Student: The target is small ribosomal subunit protein bS20 from a Planctomycetota bacterium: MANSLQAKKRIRQNEKSRLRNKGAKSEIKTLTKKFHSMVESQDKAGAESAFQELSSCLDKAAKNNLYHRNNIARQKSTIAGLLAGLNG

The starting nanobody, numbered sequentially along its chain, is: EVQLVESGGGLVQPGGSLRLSCAASGFTSNIIAMAWFRQAPGKEREFVAESRKDRPTRYGASVVGRFTMSRDDSKNTVYLQMNSLRAEDTAVYYCAAYAWTSDGGLTSYWGQGTLVTVSS

A model of the two together, with the target as the first chain:
Amino acid sequence: MANSLQAKKRIRQNEKSRLRNKGAKSEIKTLTKKFHSMVESQDKAGAESAFQELSSCLDKAAKNNLYHRNNIARQKSTIAGLLAGLNG
Amino acid sequence: EVQLVESGGGLVQPGGSLRLSCAASGFTSNIIAMAWFRQAPGKEREFVAESRKDRPTRYGASVVGRFTMSRDDSKNTVYLQMNSLRAEDTAVYYCAAYAWTSDGGLTSYWGQGTLVTVSS
Repeated sequence: MANSLQAKKRIRQNEKSRLRNKGAKSEIKTLTKKFHSMVESQDKAGAESAFQELSSCLDKAAKNNLYHRNNIARQKSTIAGLLAGLNG
Repeated sequence: EVQLVESGGGLVQPGGSLRLSCAASGFTSNIIAMAWFRQAPGKEREFVAESRKDRPTRYGASVVGRFTMSRDDSKNTVYLQMNSLRAEDTAVYYCAAYAWTSDGGLTSYWGQGTLVTVSS
């Protein structure tokens, strides 16, 4: 009885965590495409806005251990470099 | 995986010229852009030039008119022709490549850098 209730709780918690992580990864992909689209069209204001939104999303992912911190640092450095090339 | 190796750095007098090369290996079709950055001692990394497919090359304000970036696709190599060099151009010059990852993100590859010293 007690083991069955603890098992059900773990299943609900694992599913909640899995859905949250899937949503966060999907949001990062969407924001990355948005950012790149703004850079490709040379829309400085749009690219800067998308950069800030994507950077915030990446910072949250680092706090939640969704990605390794080195992966997050690399993504942030990449988008900062692309923005620098646009503003250059 | 993409690997970038810079070469062509050295010591040159003011007003002189150098041509930097960046050889790419492990090239993928997912490369978005190639770029040059530089970092002088005690300063932050500075954008120098960026080449995108089907777009004019962009240059940093401090180098526009003096530096020319070009590409030789047959050798998988990008170049930075640096003319009218000044002491403030002294820096380690880095080649970078930007690419899509397989999971829809963005990543960058960086070379080890090549030192350019402009001094009398």

Tutor: Every structure and outcome here is computed, and none is measured.

Student: In the first trial, does Leu106Gln/Thr107Asn weaken or strengthen association with the target?

Tutor: It is predicted to weaken it greatly. In the binder's CDR3 loop, Leu106 rests against target Thr32, while Thr107 grazes target Arg74 and Thr78. The variant cannot be placed reliably. Losing leucine's nonpolar surface may be responsible, though both residues change together.

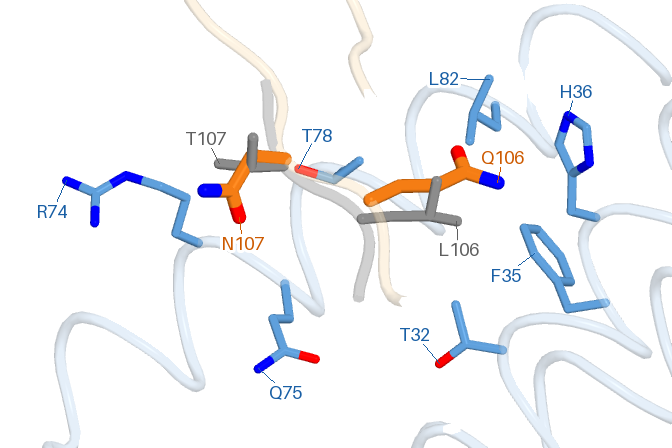
Leu106Gln/Thr107Asn overlaid on the earlier pose, with old side chains gray, new ones orange, and target residues, including Thr32, Arg74 and Thr78, blue. Each close-up shows one of several predicted models, with close polar atoms joined by dashes; the discussion ignores those that don't recur across predictions.

Student: Predict the effect of Leu106Lys/Ser108Asn on complex formation.

Tutor: It is predicted to be strongly disfavoured. The binder gains a charge at the leucine's packing site and loses the serine that hydrogen-bonds to target Thr78. Either could hurt, but no dependable pose emerges to show how.

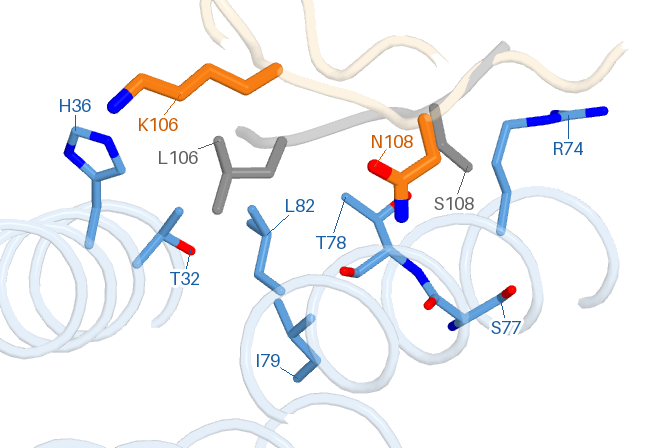
Leu106Lys/Ser108Asn overlaid on the earlier pose, near target Thr32 and Thr78.

Student: Quick check on Tyr98Ile/Trp100Ser: gain, loss, or wash?

Tutor: A large predicted loss. Binder Tyr98 covers target Thr78, Gly81 and Leu82, and Trp100 lies against target Thr32 and His36. The smaller replacements probably cannot span these helical surfaces as the rings do, and the binder's placement becomes uncertain.

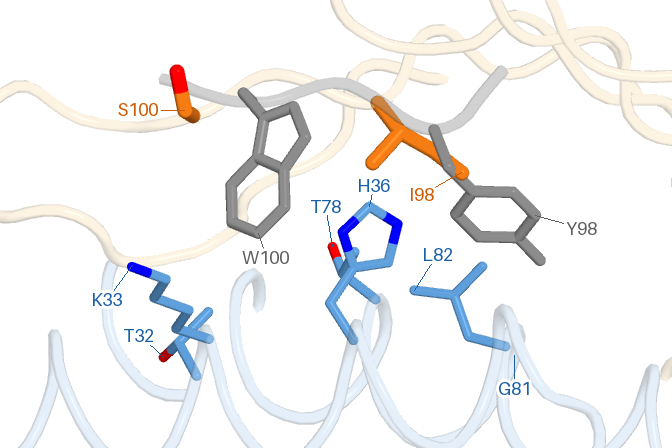
Tyr98Ile/Trp100Ser with target Thr32, His36, Thr78 and Leu82.

Student: Would Arg55His/Thr107Ser outcompete the starting design?

Tutor: No, it is expected to lose badly, with no convincing pose. Binder Arg55, in CDR2, only brushes target Glu40, and binder Thr107 is similarly peripheral, so the contacts don't explain such a drop.

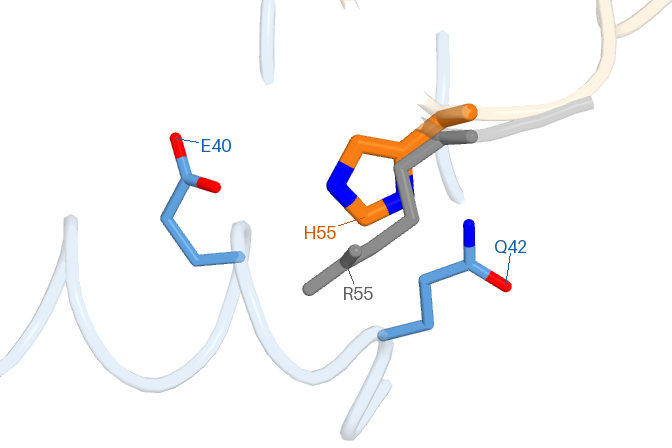
Arg55His beside target Glu40 and Gln42.

Student: With Ile32Val/Gly105Leu, would you call the binder stronger or weaker?

Tutor: Much stronger, by prediction, and it becomes the current lead. Binder Gly105 hardly reaches target Thr32, whereas Leu105 settles against target Tyr67, Asn71 and Gln75. Binder Trp100 also picks up target Lys33. In CDR1, the shorter Val32 touches target His36 more lightly than isoleucine does. The added leucine surface is the likelier benefit, but neither substitution is tried alone.

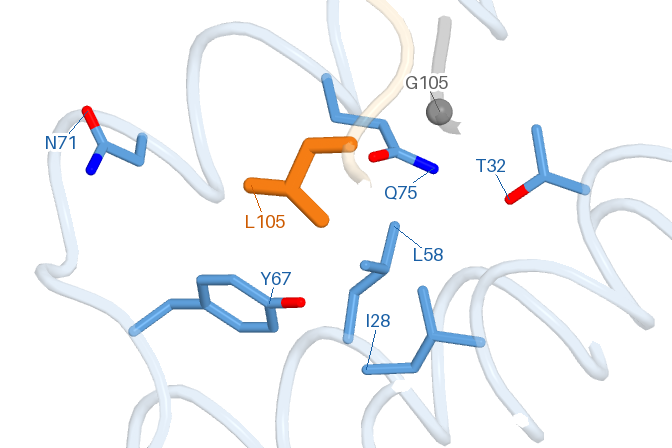
Gly105Leu among target Tyr67, Asn71 and Gln75.

Student: Does adding Glu50Gln/Asp54Ser/Arg58Leu to that lead weaken or strengthen association?

Tutor: It strengthens the modelled association, and all three carry forward into the current lead. Binder residue 50 trades a hydrogen bond with target His36 for one to the backbone of target Leu82; glutamine's amide can donate such a bond, unlike a charged glutamate. Binder residue 58 shifts from target Glu40 to Gln42 and Gly85, while binder residue 54 has no lasting contact either way.

Elsewhere, binder Arg55 gains a bond to the backbone of target Ser41, and framework Phe47 meets target Ala84. Binder Arg52 gives up its salt bridge to target Glu40, and Ser108 its backbone bond to target Thr78. The benefit may come from the whole rearrangement.

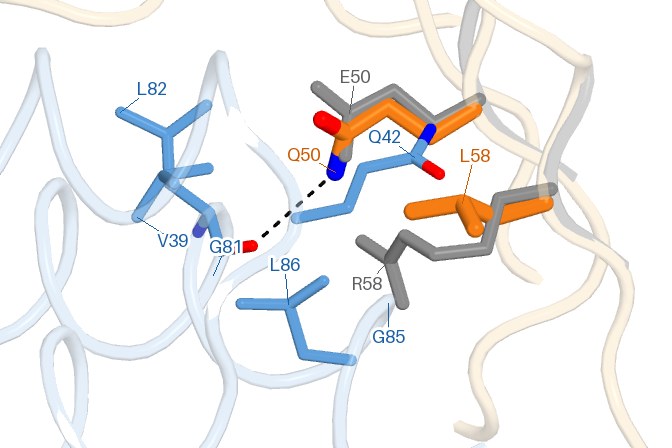
Arg58Leu and Glu50Gln near target Gln42, Leu82 and Gly85, with the old binder overlaid on the new pose.

Student: What do you predict for complex formation with Arg52Asp/Tyr98Val/Leu106Glu?

Tutor: It is predicted to be heavily disfavoured. In the current lead, Arg52 hydrogen-bonds to target His36 and leans on target Glu40, while Leu106 touches target Thr32 and His36. Aspartate could repel that glutamate, and the other substitutions remove aromatic and nonpolar packing. Without a trustworthy pose, this remains inference.

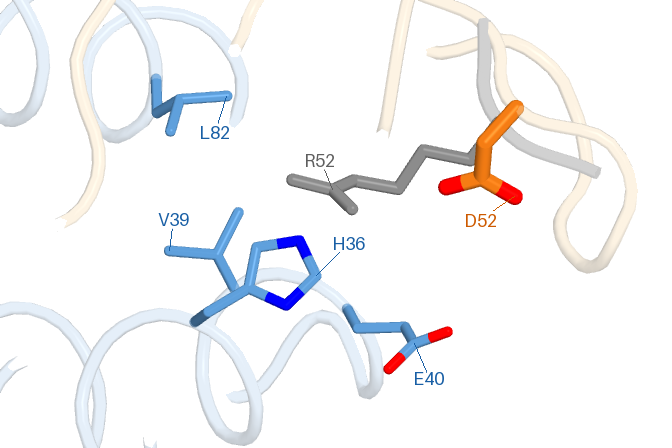
Arg52Asp overlaid on the earlier pose, near target His36 and Glu40.

Student: Gln50Glu/Thr107Gly: gain, loss, or wash?

Tutor: A large computed loss. Binder residue 50 loses its bond to target Leu82, Arg52 its packing against target His36, and Arg55 its hold on target Ser41. Binder residue 107 still skims target Thr78. Glutamate, though present in earlier leads, may suit this rearranged interface poorly, and glycine may also loosen CDR3.

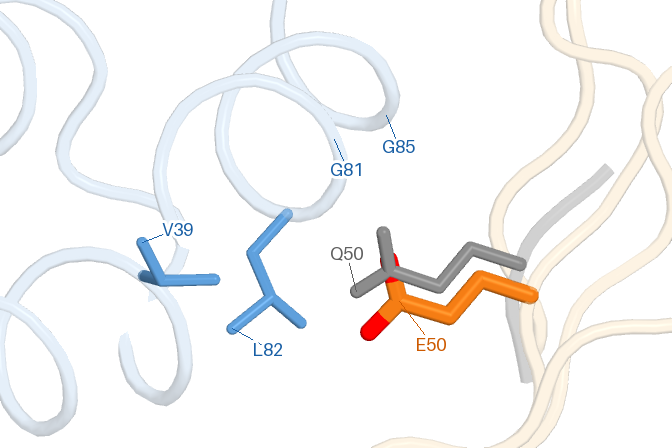
Gln50Glu near target Leu82 and Gly85.

Student: Would Gln50Trp/Arg55Asn/Trp100Ile outcompete the current lead?

Tutor: No, it is predicted to fall far behind, and its placement is unresolved. Tryptophan may crowd the spot where binder Gln50 meets target Leu82. Asparagine lacks arginine's reach toward the backbone of target Glu40 and Ser41, and isoleucine removes the ring lying across target Thr32, Lys33 and His36.

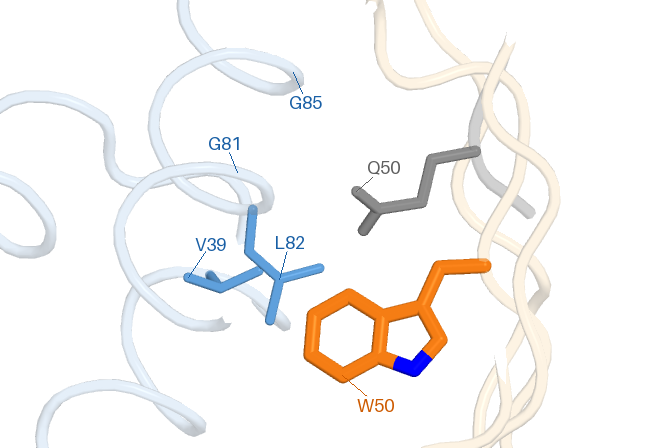
Gln50Trp near target Val39, Leu82 and Gly85.

Student: Would Leu105Pro/Leu106Ile make a stronger or weaker binder?

Tutor: Far weaker, the prediction says, with no reliable pose. In the current lead, Leu105 rests on target Gln75, and the backbone of binder Leu106 hydrogen-bonds to that same residue. Proline followed by a beta-branched residue may distort this stretch of loop.

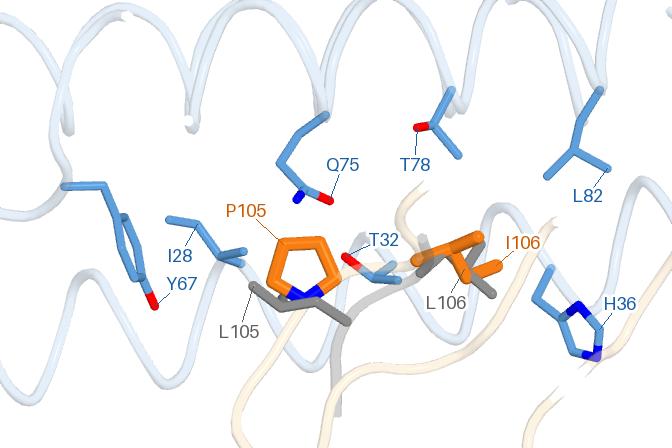
Leu105Pro/Leu106Ile with target Thr32, His36 and Gln75.

Student: Does Arg52Tyr/Arg55Gln weaken or strengthen association?

Tutor: It is predicted to weaken it, though less drastically. Binder Tyr52 spreads over target His36, Val39, Glu40 and Leu82 but lacks arginine's hydrogen bond to the histidine. Binder Gln55 touches target Glu40 without arginine's bonds to the backbone. Binder Gln50 also loses its bond, although Ser108 regains one to target Thr78. Broader packing at position 52 apparently doesn't repay the losses.

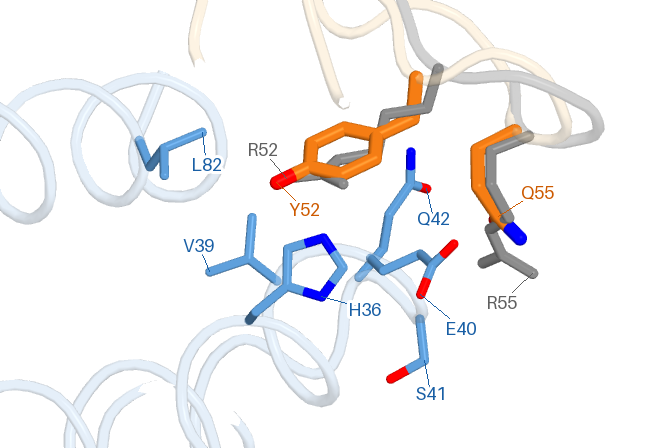
Arg52Tyr/Arg55Gln with target His36, Val39, Glu40 and Ser41.

Student: Predict how Arg55Pro/Tyr98His/Leu106Arg affects complex formation.

Tutor: It is expected to be sharply disfavoured, with no clear bound arrangement. Proline cannot donate arginine's hydrogen bonds, histidine offers a smaller ring to target Gly81 and Leu82, and arginine brings bulk and charge beside target Thr32 and His36. Any of these could contribute.

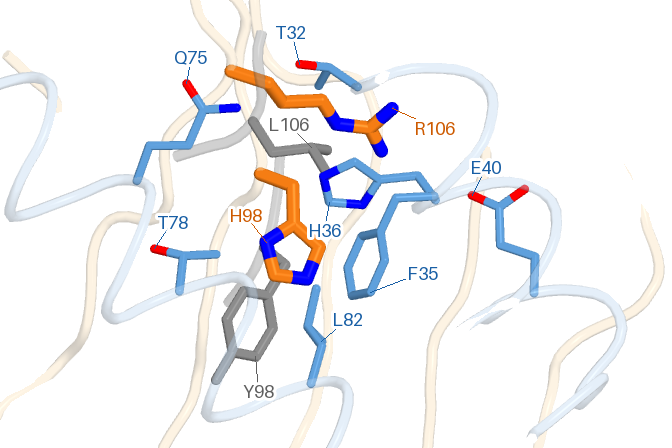
Leu106Arg and Tyr98His near target Thr32, His36, Thr78 and Leu82.

Student: Is Arg52His/Leu58Asn/Trp100Ser a gain, a loss, or a wash?

Tutor: A heavy predicted loss. Binder His52 only grazes target His36 and Glu40, and Ser100 keeps none of tryptophan's contacts. Binder Asn58 swaps leucine's packing for a bond to the backbone of target Gly85, while Phe37 leaves target Gly81 and Arg55 leaves target Ser41. The new contacts seem insufficient to compensate.

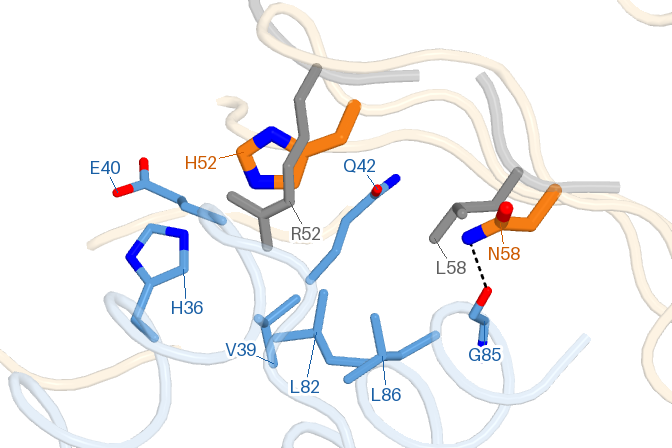
Arg52His and Leu58Asn near target His36, Glu40 and Gly85.

Student: Would Gly104Pro/Leu106Ile beat the current lead to the target?

Tutor: No, it is expected to lose by a wide margin. Binder Ile106 keeps leucine's contacts and adds target Leu82, while Pro104 loses glycine's faint touch on target Lys29 and Thr32. Binder Arg52 recovers its salt bridge to target Glu40, but Arg55 releases target Ser41. These contacts hardly account for the drop; loop strain is one possibility.

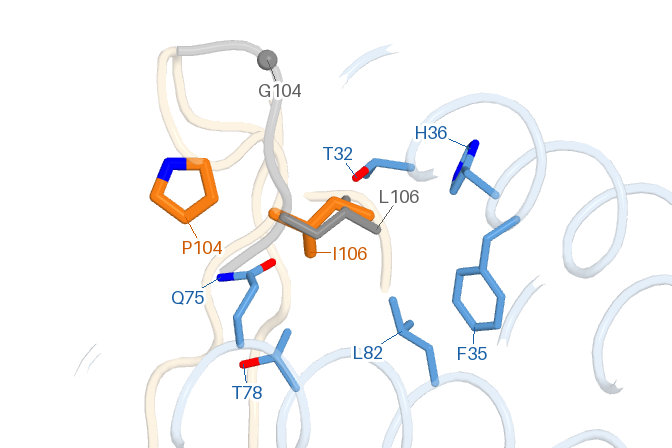
Gly104Pro/Leu106Ile with target Thr32, His36, Gln75 and Leu82.

Student: Stronger or weaker with Arg55Gly/Trp100Phe/Ser108Leu?

Tutor: Much weaker in the prediction, and no pose is credible. The binder loses the arginine reaching target Glu40 and Ser41, part of the ring surface over target Thr32 and His36, and the hydroxyl bonding to target Thr78. Their effects cannot be separated.

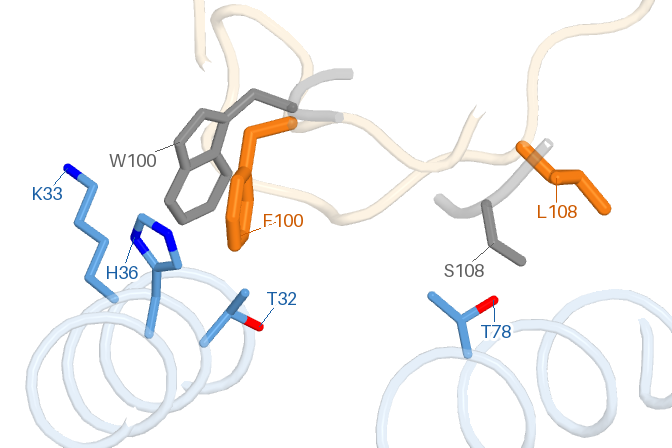
Trp100Phe and Ser108Leu near target Thr32, His36 and Thr78.

Student: Does Ala33Pro/Pro56Lys weaken or strengthen association?

Tutor: It greatly weakens the modelled association. Binder residue 33 still just brushes target Leu82, but Lys56 loses the backbone bond that proline makes to target Gln42. Binder Gln50 and Arg52 lose their hydrogen bonds too, suggesting that CDR2 shifts.

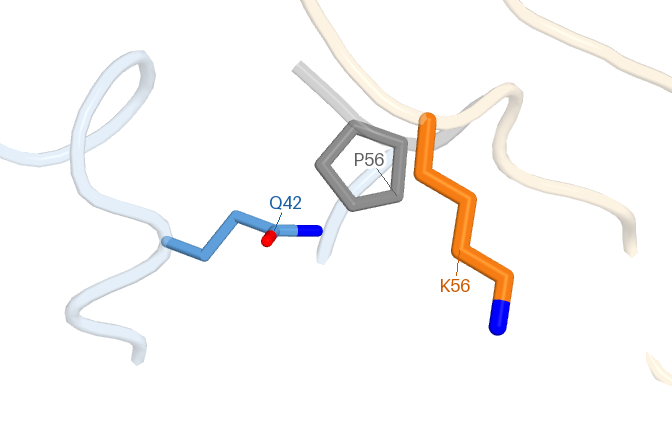
Pro56Lys beside target Gln42.

Student: Which design comes out best overall?

Tutor: The one carrying Ile32Val/Glu50Gln/Asp54Ser/Arg58Leu/Gly105Leu. It has a confidently modelled interface and is predicted to bind far better than the start: EVQLVESGGGLVQPGGSLRLSCAASGFTSNIVAMAWFRQAPGKEREFVAQSRKSRPTLYGASVVGRFTMSRDDSKNTVYLQMNSLRAEDTAVYYCAAYAWTSDGLLTSYWGQGTLVTVSS

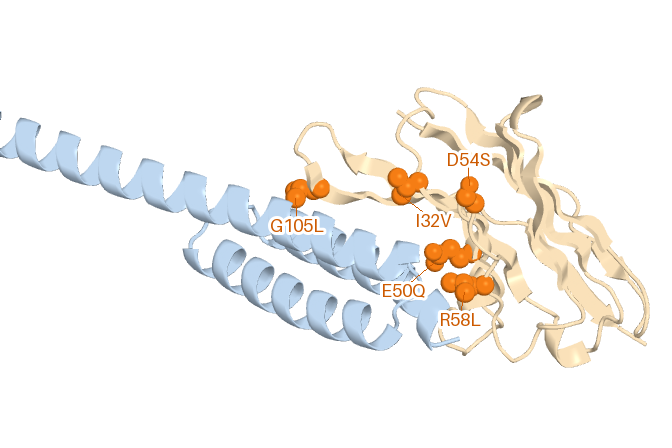
The whole final complex, with the target pale blue, the binder pale orange, and side chains that differ from the start as orange spheres.

Student: What does this target want from a binder?

Tutor: The predictions favour broad aromatic and nonpolar CDR3 side chains against its helices: Tyr98 on target Thr78, Gly81 and Leu82, Trp100 and Leu106 on target Thr32 and His36, and Leu105 by target Gln75. A small hydroxyl at binder position 108 suits target Thr78.

In CDR2, they favour hydrogen-bond donors with reach: Gln50 to the backbone of target Leu82, Arg52 to target His36, and Arg55 to the backbone of target Glu40 and Ser41. Binder Pro56 and Leu58 meet target Gln42, while framework Phe37 and Phe47 cover the small target residues Gly81, Ala84 and Gly85.

They disfavour variants that shrink the CDR3 rings, make position 106 polar, charged or beta-branched, replace Arg52 or Arg55, or add prolines to the loops. Every variant replacing binder Thr107 also fares poorly, despite its slight contact. Because all substitutions come in groups, each preference for a single position is an inference.